The binder covered a mostly helical surface of a PadR family transcriptional regulator from Pseudomonadota, with tyrosines and a leucine set among charged residues and a lysine-rich loop alongside. All structures and binding effects below were computed, not measured.

Target sequence: MSLPHILLGLIAEPMSGYAIKQEFDTKLGHFWFAELSQLYPALKKLEADGLAESTAGPSSKGPPKKLYRRTDAGREELLRWLASEPGVLPIRHPYLAQVFFLGASKNPASTLAFFRELKQRLVATVQRLNAVEAGWASEDPRYPDELPEDEFYVQMTLTAGLAVHTAYCAWCDDCIARIQRRFSLA

Starting 65-residue minibinder: MPEPSPHLSPERQRRFRRAIEYFEAHPDTEEARRHLRYSQYFWANAEPDQLGDADDLLDAAERAM

Predicted complex (target, then binder):
Amino acid sequence: MSLPHILLGLIAEPMSGYAIKQEFDTKLGHFWFAELSQLYPALKKLEADGLAESTAGPSSKGPPKKLYRRTDAGREELLRWLASEPGVLPIRHPYLAQVFFLGASKNPASTLAFFRELKQRLVATVQRLNAVEAGWASEDPRYPDELPEDEFYVQMTLTAGLAVHTAYCAWCDDCIARIQRRFSLA
Amino acid sequence: MPEPSPHLSPERQRRFRRAIEYFEAHPDTEEARRHLRYSQYFWANAEPDQLGDADDLLDAAERAM
């Protein structure tokens, strides 16, 4: 299970549940998704297992925030996970599942529109990841090969996201062209 | 909309309703879609120990509106 270990990786310093979710979505969102309904129970379980601890955070007007930080036992568990075999698991792609069954619609114009919408969404992801790279490179002259060690590996997940989504954009173009040819569509 | 979490004050309910309606109408960026998802979660599910997180989300969402 990767979610608990990802959380241990994120909570090296005290963080609120909201801050953890933001960092999760902005930095890992192109390859890992977890809803808040999964995140909060996982944090509570880490705390119950002694792998994380919580403290009260500052509050100016509302209730105190709960801040989570990994314990020494949590760091040891993170390191054990990082030393384990690479996790190669089947990937769920909802849009590939949809594509698998598109023949049932008997509507080539509709399936062409589906691929165009899919490509538009993938292009938007590529554009967002490119903007992250450009901003990082412009703000840090150490980018990419002289980044601090932790950031060096985080940057590798950015390039993985660019590579994968760019490949799927090209795949969409090929599928669109094939549908257009087979069914004589514009 | 579903029923709000019983732990949300009327003020928090009003702020979340406003944010949800705004981001449902303006889903153009990934950030806007994140604000919508987070707001919908806390609207339905906020627990007492999450209200500080909910307030931080509302502050950030309102800045983005």

## Step 1: Positions 41, 49 and 57

The binder's tyrosine 41 went to phenylalanine, aspartate 49 to asparagine and leucine 57 to isoleucine. On the target, Tyr41 had packed against Leu36, Ser37 and Tyr40, Asp49 had formed salt bridges with Lys44 and Lys66, and Leu57 had touched Tyr18. Predicted affinity fell. The packing survived, but Asn49 traded its salt bridges for backbone bonding and packing with target Lys66. Lost charge is an uncertain explanation, since two other mutations came along.

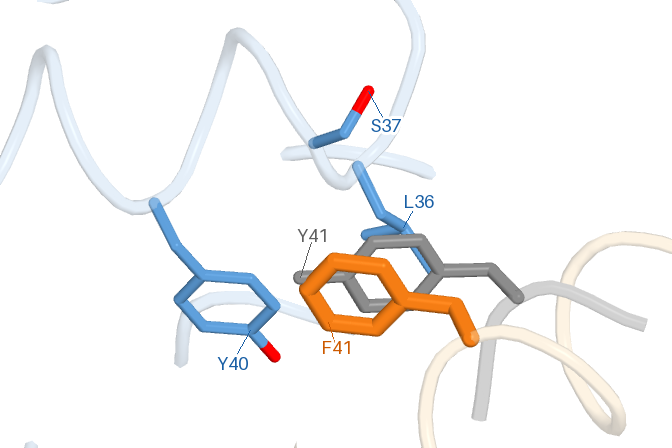
Tyrosine 41 to phenylalanine beside Leu36, Ser37 and Tyr40, with the old side chain gray, the new one orange and target residues blue. In every panel, a dashed line is a polar contact in that particular model; the description keeps to bonds found in a majority of the models.

## Step 2: Positions 12 and 51

Arginine 12, which grazed target Pro63, went to histidine, and leucine 51, which rested on it, to isoleucine. Predicted affinity was about unchanged. His12 made no lasting contact, while Ile51 apparently served Pro63 as well as leucine had.

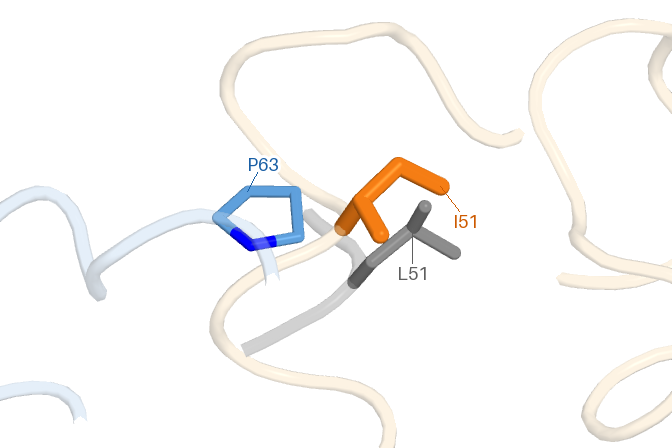
Leucine 51 to isoleucine beside target Pro63.

## Step 3: Positions 37, 42 and 53

Arginine 37 went to valine, phenylalanine 42 to leucine and aspartate 53 to leucine. Arg37 had brushed target Asp25 and Phe33, and Phe42 had covered Leu36 and Tyr40. Asp53 had hydrogen-bonded to the target's Tyr40 and the backbone of Gly17 and Tyr18. The predicted effect was strongly negative, and no reliable binding arrangement emerged. Leucine's side chain cannot make those bonds, a plausible but unisolated cause.

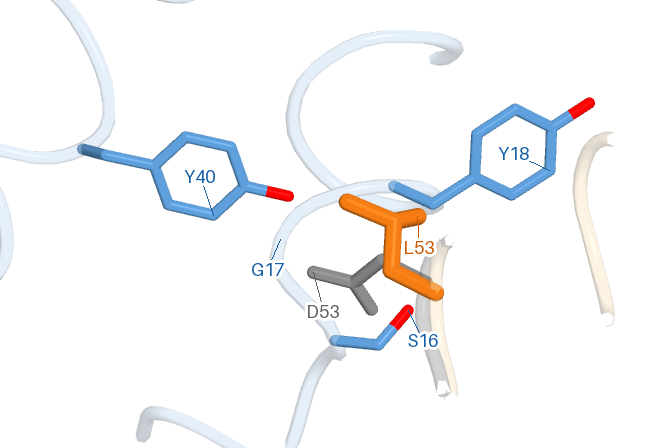
Aspartate 53 to leucine, overlaid on the earlier pose, with target Ser16, Gly17, Tyr18 and Tyr40.

## Step 4: Positions 35 and 41

Histidine 35, at the fringe of target Tyr18, went to valine, and tyrosine 41, over Leu36, Ser37 and Tyr40, to leucine. The design ranked far lower and could not be placed confidently. That patch may need a broad ring, though Val35 could also have contributed.

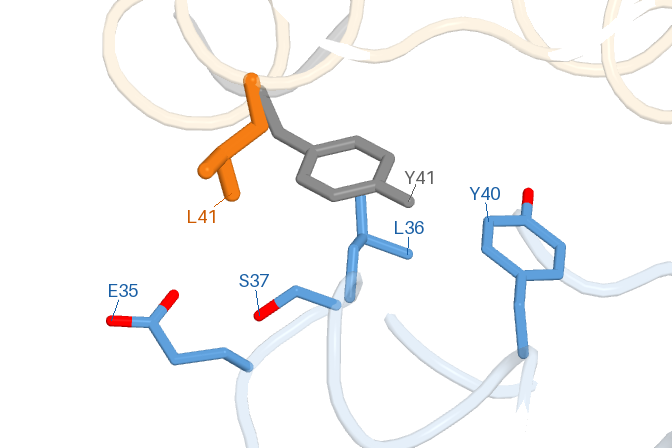
Tyrosine 41 to leucine with target Glu35, Leu36, Ser37 and Tyr40.

## Step 5: Positions 41 and 53

Tyrosine 41 to leucine was paired with aspartate 53 to tyrosine, replacing the ring on target Leu36 and the carboxylate at Gly17, Tyr18 and Tyr40. Predicted affinity fell sharply, again without a trustworthy pose. Tyrosine probably fitted the aspartate's site poorly, but Leu41 was equally suspect.

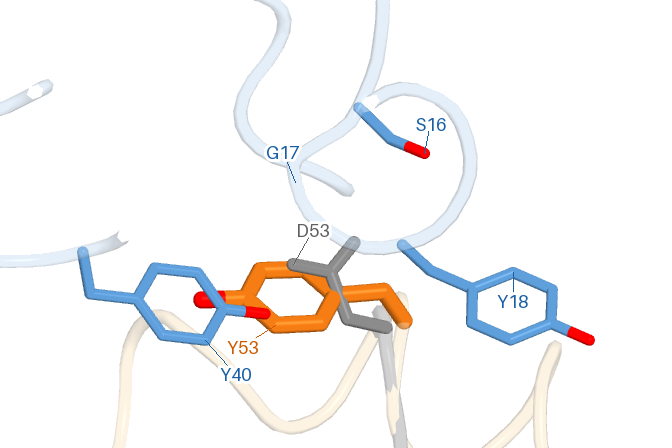
Aspartate 53 to tyrosine, overlaid on the earlier pose, with target Ser16, Gly17, Tyr18 and Tyr40.

## Step 6: Positions 38 and 51

Tyrosine 38 went to histidine and leucine 51, on target Pro63, to phenylalanine. Tyr38 had touched target Tyr18, Lys21 and Leu36 and hydrogen-bonded to Asp25. The design ranked about level with the running best. His38 kept only Lys21 and Leu36, and Phe51 stayed on Pro63, suggesting that the Asp25 bond was dispensable.

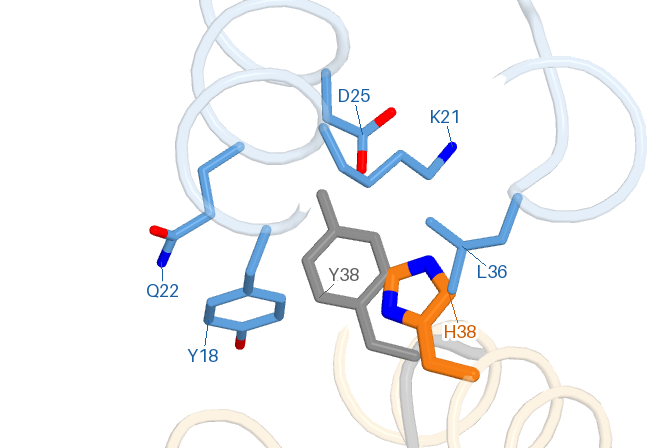
Tyrosine 38 to histidine with target Tyr18, Lys21, Gln22, Asp25 and Leu36.

## Step 7: Positions 49 and 55

Aspartate 49, paired with target Lys44 and Lys66, went to serine, and aspartate 55, skimming Gly62 and Pro63, to asparagine. The predicted effect was neutral. The salt bridges vanished, but Asn55 settled on Pro63 and binder Gly52 gained a backbone bond to target Pro64. Either these compensated or the bridges mattered little.

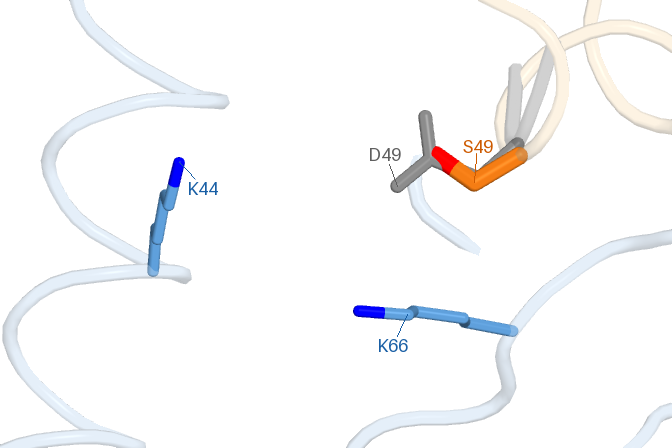
Aspartate 49 to serine with target Lys44 and Lys66.

## Step 8: Positions 37 and 57

Arginine 37, loosely touching target Asp25 and Phe33, went to glutamate, and leucine 57, on Tyr18, to tyrosine. Predicted affinity rose, making this the running best. Tyr57 reached target Lys21 and Leu36 as well as Tyr18, while Glu37 only grazed Phe33. The wider coverage may have helped here, but so might the charge reversal.

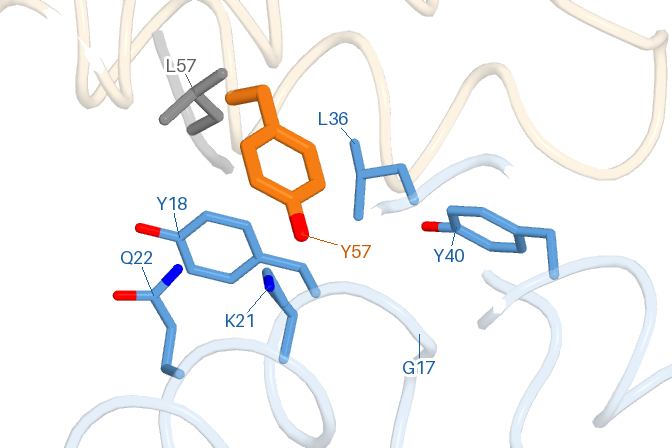
Leucine 57 to tyrosine with target Gly17, Tyr18, Lys21, Gln22, Leu36 and Tyr40.

## Step 9: Positions 55 and 57

Aspartate 55, just touching target Pro63, went to alanine, and tyrosine 57, on Tyr18, Lys21 and Leu36, to tryptophan. Predicted affinity held steady, so Tyr57 stayed. Trp57 added target Gly17 and Ala55 lost contact. Extra bulk seemed to buy little.

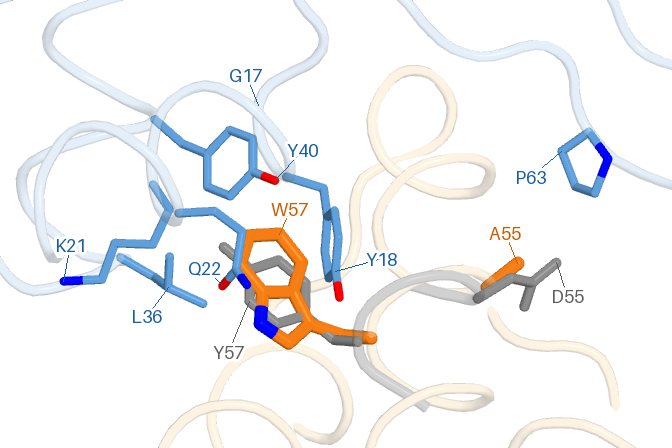
Tyrosine 57 to tryptophan and aspartate 55 to alanine, with target Tyr18, Lys21, Leu36 and Pro63.

## Step 10: Positions 52 and 56

Glycine 52 went to alanine and aspartate 56 to glutamate. Gly52 had skirted target Pro63, Pro64 and Lys65, while Asp56 had touched Tyr18 and paired with Lys65. The design was predicted to bind better, and both mutations were kept. Ala52 packed against Pro63 and Lys65, and Glu56 preserved the aspartate's contacts. Both residues also favor helices more than their predecessors, which may have steadied the binder's third helix.

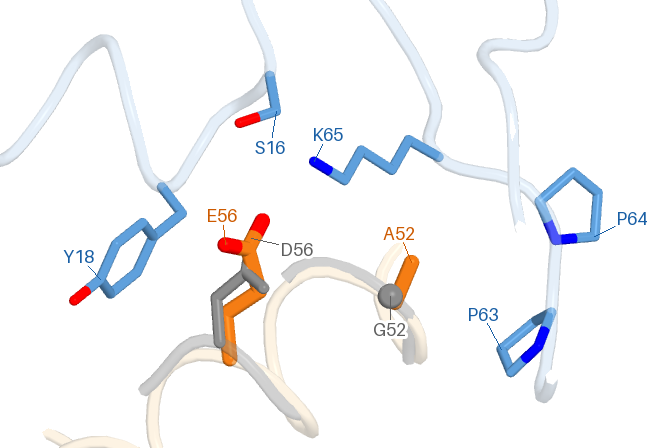
Aspartate 56 to glutamate and glycine 52 to alanine, with target Tyr18, Pro63 and Lys65.

## Step 11: Positions 37, 52 and 56

Glutamate 37 went to aspartate, alanine 52 to glutamine and glutamate 56 to proline. Their target neighbors had been, respectively, the like-charged Glu35, the Pro63 and Lys65 pair, and Tyr18 and Lys65. Predicted affinity was much lower. Asp37 and Gln52 kept their neighbors, but Pro56 lost the Lys65 salt bridge and, lacking a backbone NH, likely strained the helix.

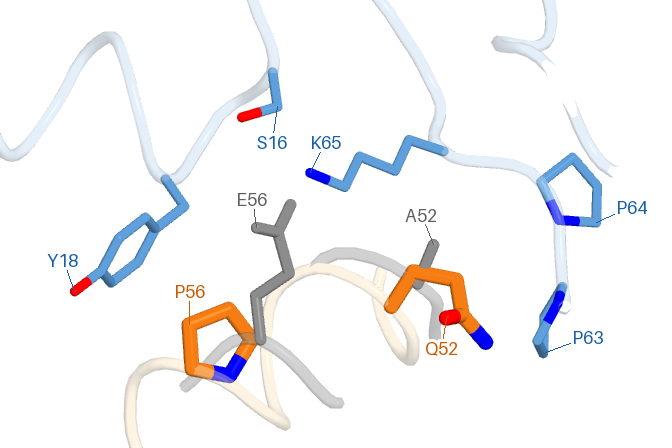
Alanine 52 to glutamine and glutamate 56 to proline, with target Tyr18, Pro63 and Lys65.

## Step 12: Positions 47 and 51

Glutamate 47, with no stable target contact, went to leucine, and leucine 51, on target Pro63, to threonine. The design ranked lower. Leu47 stayed clear and Thr51 still touched Pro63, so the contacts did not explain it. Position 51 may prefer something larger and less polar.

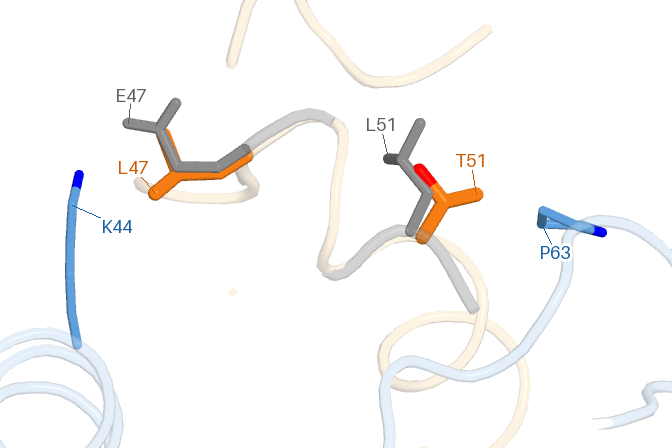
Leucine 51 to threonine and glutamate 47 to leucine, with target Lys44 and Pro63.

## Step 13: Positions 42 and 50

Phenylalanine 42, on target Leu36 and Tyr40, went to tyrosine, and glutamine 50, also on Tyr40, to isoleucine. This variant was predicted to bind worse. Tyr42 added a hydrogen bond to Tyr40 and Ile50 still touched it, but binder Asp53 no longer packed there. The branched isoleucine may have disturbed that spot.

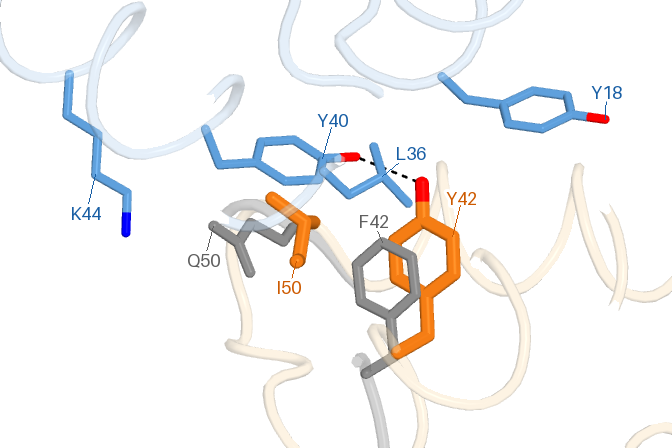
Phenylalanine 42 to tyrosine and glutamine 50 to isoleucine, with target Leu36 and Tyr40.

## Step 14: Positions 42, 57 and 60

Phenylalanine 42 to tyrosine came with tyrosine 57 to alanine and alanine 60 to glutamine. On the target, Phe42 had covered Leu36 and Tyr40, Tyr57 had spanned Tyr18, Lys21 and Leu36, and Ala60 had brushed Tyr18. The predicted effect was positive, giving a new running best. Tyr42 again bonded to Tyr40, Ala57 and Gln60 shared Tyr18, and binder Glu30 formed a salt bridge with target Arg128. A large residue at 57 thus appeared unnecessary, although no mutation could be credited alone.

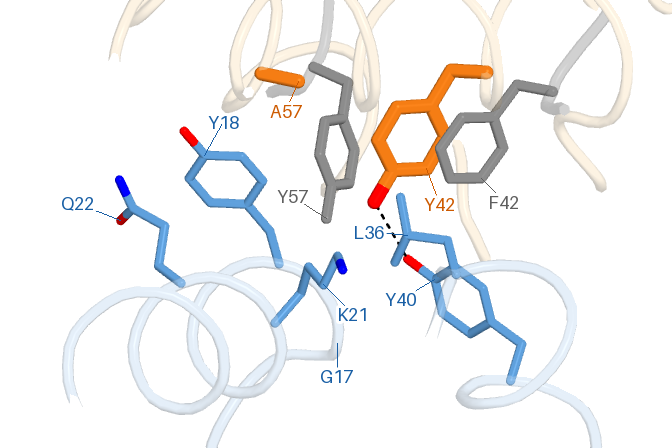
Tyrosine 57 to alanine and phenylalanine 42 to tyrosine, with target Tyr18, Lys21, Leu36 and Tyr40.

## Step 15: Positions 30 and 53

Glutamate 30, paired with target Arg128, went to arginine, and aspartate 53, bonded to Tyr40 and the Gly17 backbone, to proline. Predicted affinity fell steeply. Arg30 put positive charge beside Arg128, and Pro53 lost both hydrogen bonds while still touching Tyr18. Either could have caused the drop.

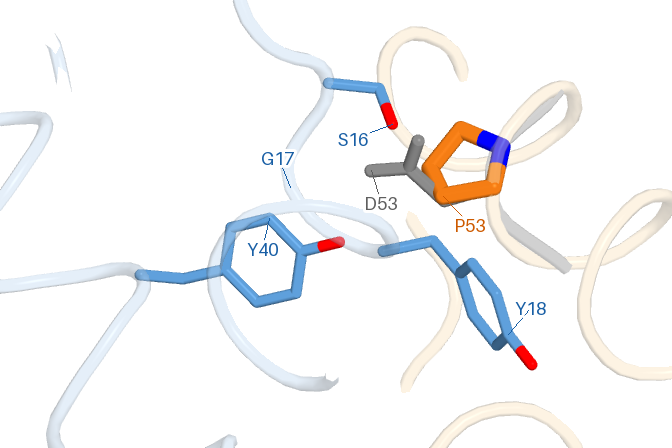
Aspartate 53 to proline with target Ser16, Gly17, Tyr18 and Tyr40.

## The overall best design

The design from step 14 ranked highest, far above the start, with a confidently predicted interface. Its changed residues were Glu37, Tyr42, Ala52, Glu56, Ala57 and Gln60.

Final sequence: MPEPSPHLSPERQRRFRRAIEYFEAHPDTEEARRHLEYSQYYWANAEPDQLADADEALDQAERAM

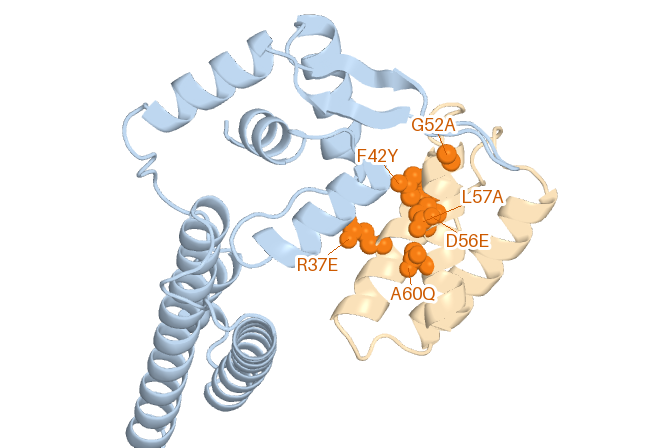
The final complex, with the target pale blue, the binder pale orange and changed side chains as orange spheres.

The predictions favored aspartate at binder position 53, bonding to the target's Gly17 backbone and Tyr40, and aromatic rings at 41 and 42 over Leu36 and Tyr40. Every variant lacking Asp53 or carrying Leu41 ranked far lower, though always alongside other mutations.

Around that core, they favored a sizable hydrophobe at 51 and alanine at 52 against the target's Pro63 loop, helix-friendly residues at 56, 57 and 60 along Tyr18, and glutamate at 30 facing Arg128. Positions 38, 55 and 57 appeared more forgiving. The changes to avoid, judging by these predictions, were proline in the third helix, loss of the ring at 41, any replacement of Asp53 like those tried, and positive charge opposite Arg128.